# Mutating a nanobody against a Bacillales DUF3658 protein

The target was a DUF3658 domain-containing protein from Bacillales.

Target sequence: MQAVNENYYDDLIVRTAHKLHAKQKEKEFIKSGRIIGDVYGQIDTSVGDAFLEYRLRSLVYEGVFEIKGIPKGMRYYSVKLK

Starting nanobody (numbered sequentially, not by an antibody scheme): QVQLVETGGGLVQAGGSLRLSCAASGSTSSINDMGWFRQAPGKEREFVATIFLSDGGTYYADSVKGRFTISRDNGKNMVYLQMHSLKPEDTAIYYCAAEKRRRVLGLRGTKYWGQGTQVTVSS

Predicted starting complex, target first:
Amino acid sequence: MQAVNENYYDDLIVRTAHKLHAKQKEKEFIKSGRIIGDVYGQIDTSVGDAFLEYRLRSLVYEGVFEIKGIPKGMRYYSVKLK
Amino acid sequence: QVQLVETGGGLVQAGGSLRLSCAASGSTSSINDMGWFRQAPGKEREFVATIFLSDGGTYYADSVKGRFTISRDNGKNMVYLQMHSLKPEDTAIYYCAAEKRRRVLGLRGTKYWGQGTQVTVSS
């Protein structure tokens, strides 16, 4: 049952990235903080941005996103859907 | 398959410390991250902390930042959760979790869970 909740946030991150890419003239890297902020604004605050950051980084390691920059903090790297 | 075994749970007074351990065995070569979730009676399982095995990056729930530290054993598939300044609201079953990357398919990796270890913090 709890895996369903985790899948929801992964899906929301990916859908939010799709929406942000759709606003771009050409598909470009999106600052991680922009994606996390937009997702955070769509959900209740119980999960927090640290959990969302963890899920975004997990999606990078799984090959869903490319990464650009040094991931030393939430706002110092960018991602792009593959 | 990946098997996860938690140890280190127990009863401790508020303000005390505990260290949880999680050993991963089986097909562990593609584990992306390992971490901890917890479930208090009558509540949904919630995220506590995770560590990425490739670069050691760590993430913590706001409720545990500054009190809990996640770490890994170099060269082994062991992950630890060092808990300090424990509070009654930390009382829960703590589950180790590992996410294994799928090389060929899928938006997400496969998630594996341990059986859990009880942590009880008395006031």

Every structure and binding outcome here was predicted by computer, and none was measured.

## Round 1: G109A

G109A, in the nanobody's CDR3 loop, improved predicted binding. The starting design could not be placed reliably on the target, but the mutant could, with the backbone of Ala109 hydrogen-bonding to target Asn7. Glycine has the same backbone groups, so alanine may have helped by restricting the loop's flexibility. This design became the parent, the base for further mutations.

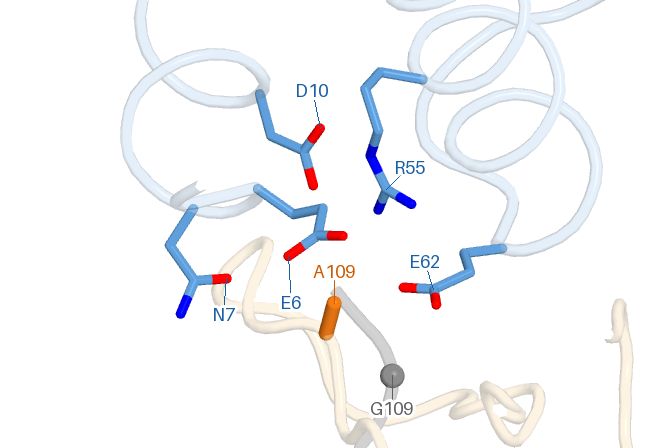
G109A with the old side chain in gray, the new one in orange, and target Glu6, Asn7, Asp10, Arg55 and Glu62 in blue. Dashes in these pictures mark polar contacts in a single prediction; the discussion ignores those that don't recur across predictions.

## Round 2: D33W/R108L

Pairing D33W in CDR1 with R108L in CDR3 greatly weakened the modelled interaction. In the parent, Asp33 lay against target Tyr54 and hydrogen-bonded to it, while Arg108 rested on target Asn7. Trading both charged side chains for hydrophobic ones left no dependable binding mode, and either swap could have been responsible.

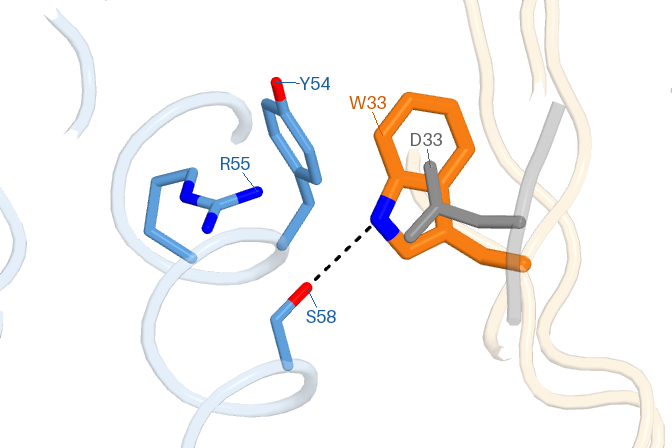
D33W beside target Tyr54, Arg55 and Ser58.

## Round 3: G57I

The CDR2 mutant G57I badly underperformed the parent in silico. Gly57 had made no consistent contact with the target, yet the mutant could not be docked with confidence. Lost contacts at this position cannot explain the result.

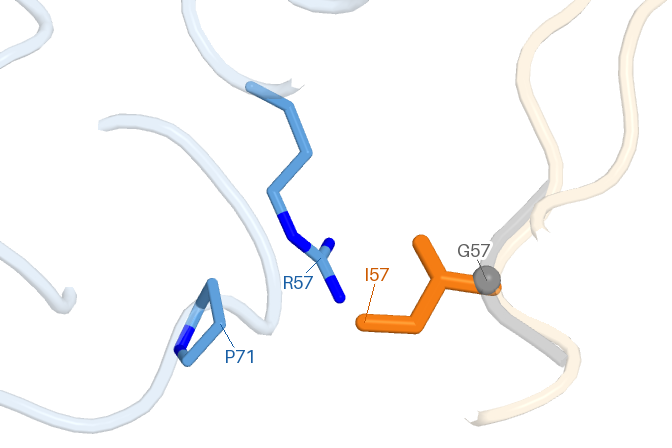
G57I overlaid on the parent's pose, near target Arg57 and Pro71.

## Round 4: E99R

E99R, in CDR3, was predicted to be very harmful. Glu99 had formed a salt bridge with target Arg55 and hydrogen bonds with target Tyr54 and Ser58. Reversing its charge probably turned attraction to Arg55 into repulsion, and no convincing complex emerged.

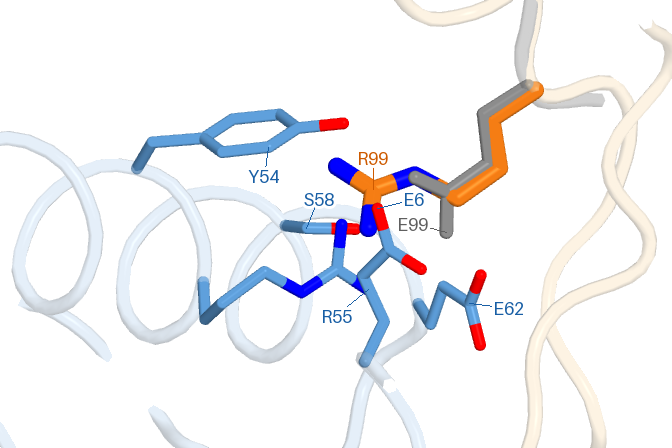
E99R overlaid on the parent's pose, with target Glu6, Tyr54, Arg55, Ser58 and Glu62.

## Round 5: T50R

With T50R in CDR2, predicted binding fell sharply. The compact Thr50 had sat against target Tyr54, whereas the mutant's placement was uncertain. A long, positive arginine may have been too large for that space.

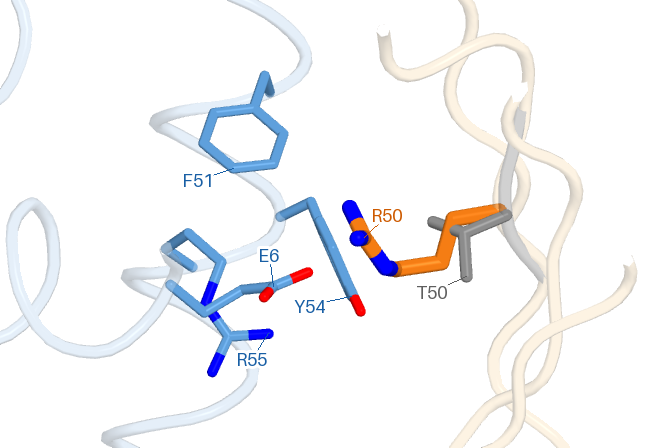
T50R superimposed on the parent's pose, with target Glu6, Phe51, Tyr54 and Arg55.

## Round 6: R102H

R102H, in CDR3, left predicted binding essentially unchanged. Arg102 had only grazed target Glu62, and histidine made no lasting contact, suggesting that this side chain contributed little. Elsewhere, the backbone of binder Ala109 gained a hydrogen bond to target Glu62, while binder Arg108 lost contact with target Asn7. The mutation was not kept.

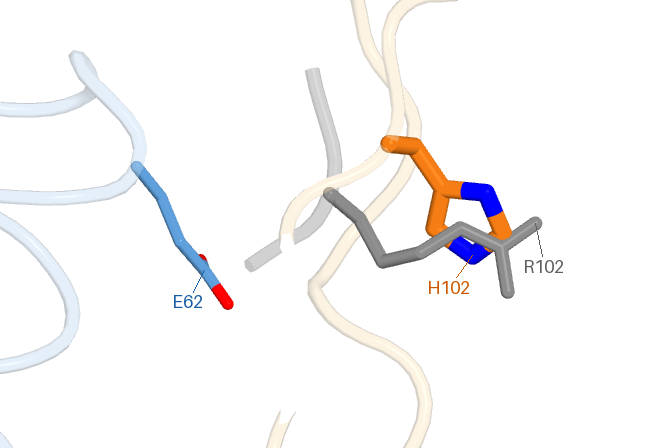
R102H next to target Glu62.

## Round 7: D33N/G57I

Together, D33N and G57I outperformed the parent in silico. Neutral Asn33 gave up the aspartate's hydrogen bond to target Tyr54 and only brushed that residue and Ser58, while Ile57 made light contact with target Arg57 and Pro71. Other binder residues gained packing: Phe37 with target Glu6, Tyr59 with target Met74, and Ala109 with target Glu62. Tyr59 also lost a hydrogen bond to target Arg57.

G57I alone had done very poorly, so the outcome depended on what occupied position 33. Perhaps asparagine let the nanobody settle in a way that accommodated isoleucine, although D33N was never tried alone. Both mutations joined G109A in the new parent.

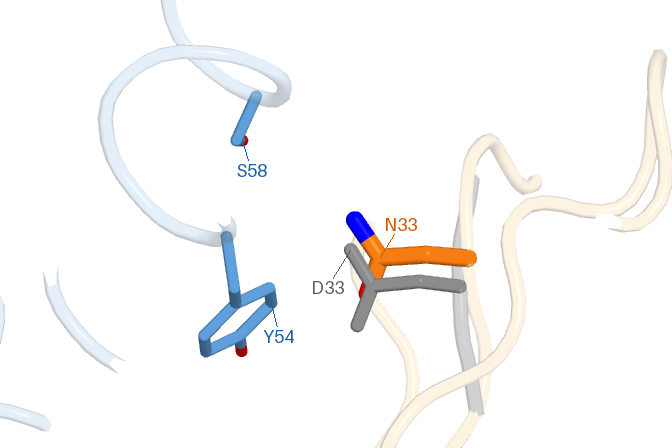
D33N with target Tyr54 and Ser58.

## Round 8: R101P

R101P, in CDR3, made the modelled interaction stronger. Arg101 had skimmed target Tyr61 and Glu62, whereas proline nestled against both. Its compact ring suits an aromatic neighbor and may also have stiffened the loop in a useful shape.

The gain came despite the loss of binder Asp55's hydrogen bond to target Tyr61, and of packing by binder Ala109 and Trp113 against target Glu62 and Met1, respectively. R101P was carried forward.

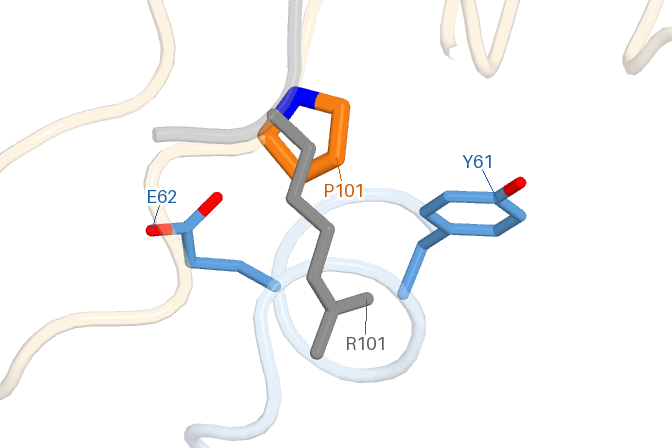
R101P alongside target Tyr61 and Glu62.

## Round 9: E99L

E99L was expected to reduce affinity substantially. In this parent, Glu99 formed a salt bridge with target Arg55 and a hydrogen bond with target Ser58, at the price of lying near the negative target Glu6. Leucine removed that repulsion and leaned on target Ser58 and Glu62, while binder Asn33 gained a hydrogen bond to Ser58. These gains apparently could not replace the glutamate's polar bonds.

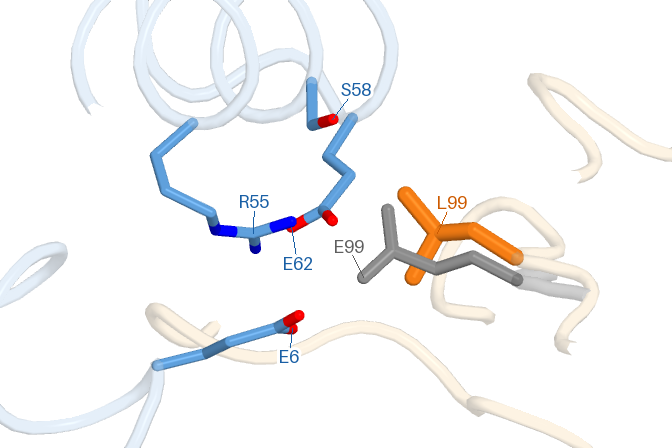
E99L among target Glu6, Arg55, Ser58 and Glu62.

## Round 10: E99A/R108S

The E99A/R108S double mutant underperformed by a wide margin in silico. Ala99 had no persistent target contact. Ser108 hydrogen-bonded to target Asn7, which Arg108 had rested against, but lacked the arginine's salt bridge to target Asp11. Binder Arg102 picked up salt bridges to target Asp10 and Glu62 without rescuing the design, suggesting that charge pairs were not interchangeable. The cost of each mutation could not be separated.

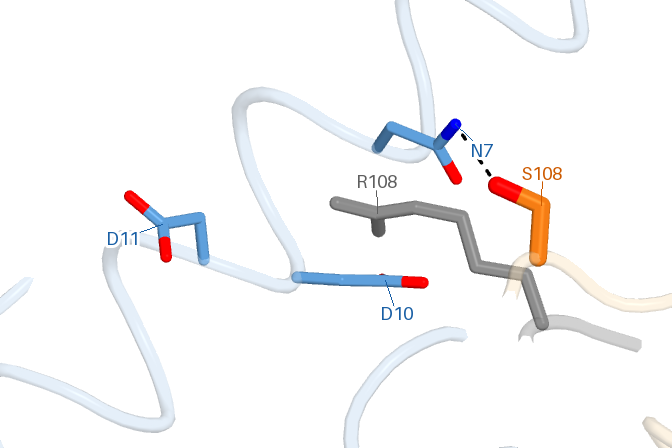
R108S near target Asn7, Asp10 and Asp11.

## Round 11: N33K

N33K strongly reduced predicted binding. Asn33 had touched target Tyr54 and Ser58 only lightly, but with lysine the complex was no longer reliably modelled. A longer, positive side chain may have been unwelcome near target Arg55.

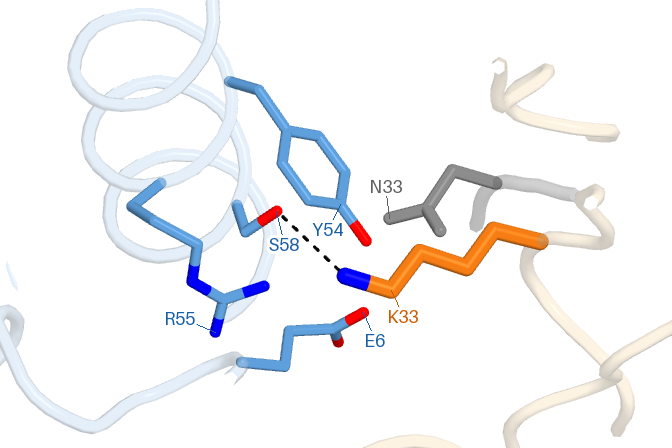
N33K with target Glu6, Tyr54, Arg55 and Ser58.

## Round 12: N32Y

N32Y, in CDR1, was predicted to be harmless but no real help. Asn32 had rested on target Tyr61. The larger tyrosine also reached target Ser58 and Glu62, hydrogen-bonding to the latter, and binder Asn33, Tyr59 and Ala109 gained contacts too. Why this broader footprint brought no benefit was unclear, and the parent kept Asn32.

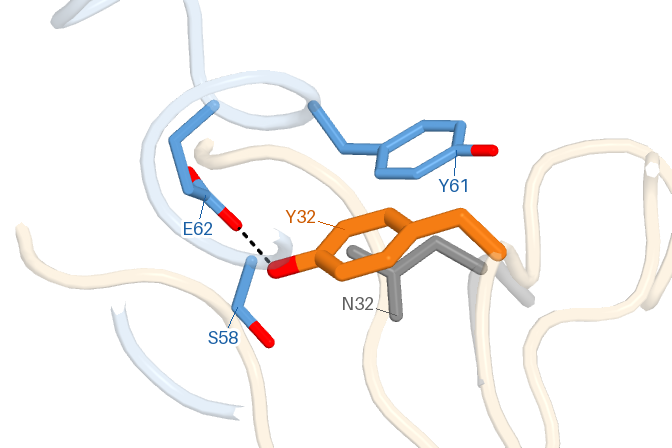
N32Y beside target Ser58, Tyr61 and Glu62.

## Round 13: F52I/P101L

Combining F52I in CDR2 with P101L made the modelled interaction much weaker. Phe52 had lain across target Tyr54, Arg57 and Ser58, and Pro101 against target Tyr61 and Glu62. Both replacements were hydrophobic, yet no trustworthy pose remained. The shape of either ring, or both, may have mattered.

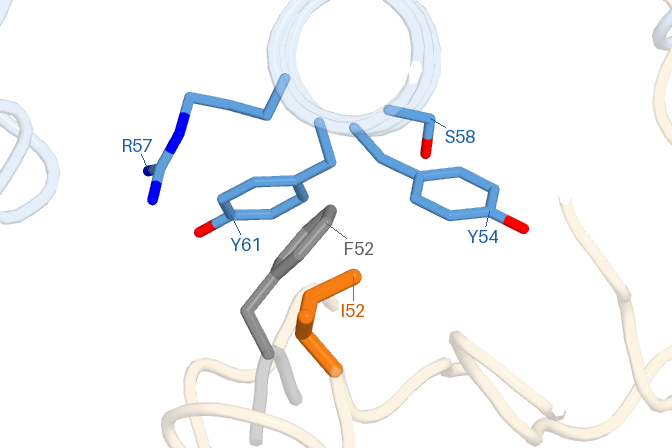
F52I with target Tyr54, Arg57, Ser58 and Tyr61.

## Round 14: F52Y/D55P

F52Y/D55P, both in CDR2, was predicted to be highly harmful. The parent had Phe52's packing and a salt bridge from Asp55 to target Arg57, but the mutant had no well-defined placement. Proline cannot form that bridge and might distort the loop, while tyrosine's extra hydroxyl might crowd the target helix. Neither effect was isolated.

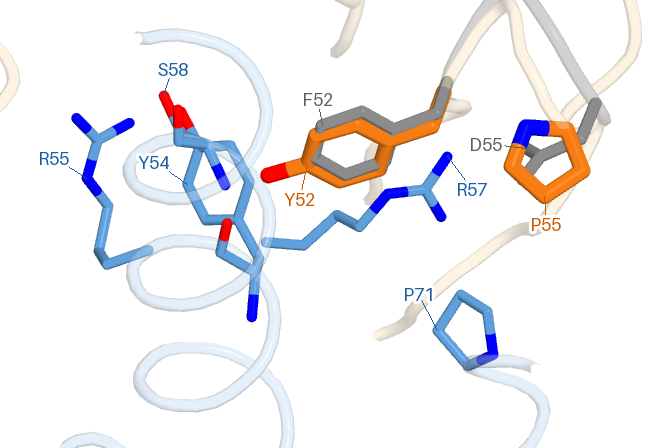
F52Y/D55P overlaid on the parent's pose, with target Tyr54, Arg55, Arg57, Ser58 and Pro71.

## Round 15: E99R

Tried on the updated parent, E99R again sharply reduced predicted binding. Glu99's bonds to target Arg55 and Ser58 gave way to an uncertain complex. Although nearby target Glu6 might seem to invite a positive charge, pairing with Arg55 appeared to matter more.

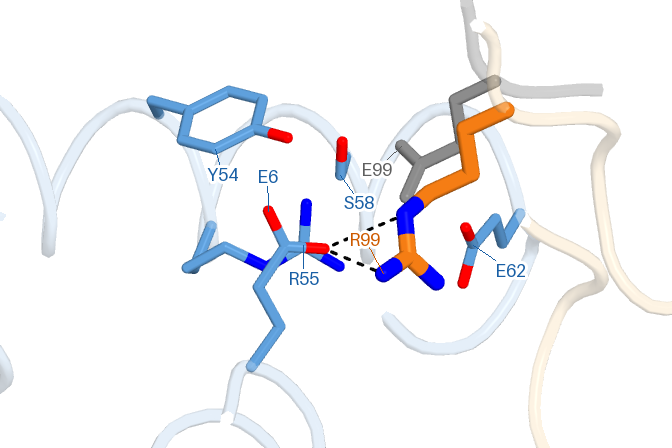
E99R among target Glu6, Tyr54, Arg55, Ser58 and Glu62.

## Round 16: Y59R

For Y59R, in CDR2, a large drop in affinity was expected. Tyr59 had sat against target Glu53 and Tyr54, and the mutant could not be positioned reliably. Arginine could in principle pair with Glu53, but the aromatic ring probably fitted this surface better.

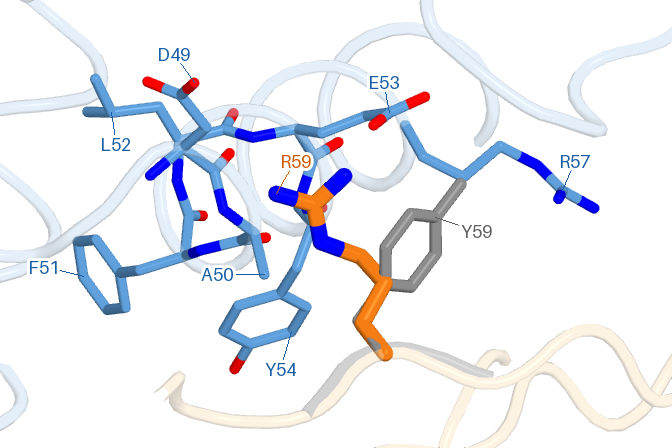
Y59R superimposed on the parent's pose, with target residues including Glu53, Tyr54 and Arg57.

## Round 17: E99D/R108K

E99D/R108K greatly underperformed the parent in silico. Both swaps preserved the charges behind the salt bridges to target Arg55 and Asp11, yet no credible binding mode survived. Aspartate's shorter reach, lysine's lack of a flat guanidinium group, or both could explain this.

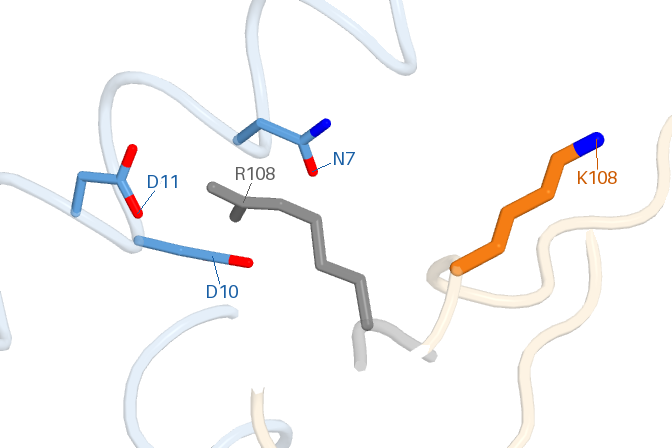
R108K overlaid on the parent's pose, near target Asn7, Asp10 and Asp11.

## The final design: D33N/G57I/R101P/G109A

The best design was the one from round 8. It far outperformed the starting nanobody in silico and had a confidently predicted interface.

Final sequence: QVQLVETGGGLVQAGGSLRLSCAASGSTSSINNMGWFRQAPGKEREFVATIFLSDGITYYADSVKGRFTISRDNGKNMVYLQMHSLKPEDTAIYYCAAEKPRRVLGLRATKYWGQGTQVTVSS

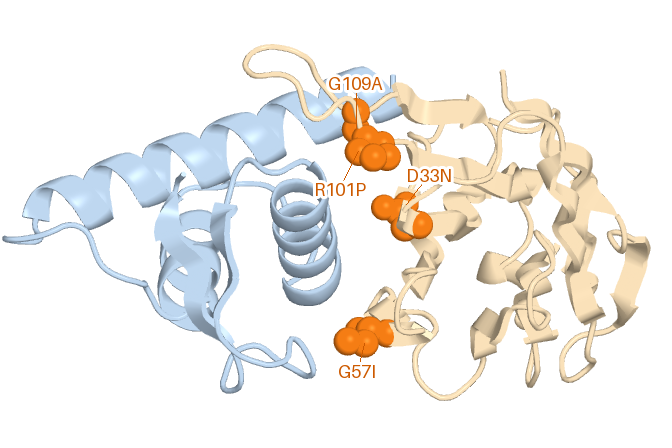
The whole final complex, with the target in pale blue, the binder in pale orange and the mutated side chains as orange spheres.

## What this target wants from a binder

The predictions favored close packing along the target's helical surface. Binder aromatics Phe37, Phe47, Phe52 and Tyr59, together with the small Thr50, surrounded target Tyr54. Further along, binder Asn32 and Pro101 met target Tyr61, while the CDR3 backbone at positions 102 and 103 hydrogen-bonded to target Glu62. Compact residues that limit loop motion were preferred at binder positions 101 and 109, and Ile57, beside target Pro71, was favored only in combination with Asn33.

The models also favored well-placed charges: binder Glu99 opposite target Arg55, Asp55 opposite target Arg57, Arg108 opposite target Asp11, and Lys111 opposite target Glu6. The evidence was strongest for Glu99, since every design that replaced it fared much worse.

The predictions argued against arginine at binder positions 50, 59 and 99, lysine at 33, and trading Glu99's polar bonds for hydrophobic contact. Replacing binder Phe52, Asp55 or Arg108 also looked risky, although those positions were changed only in double mutants.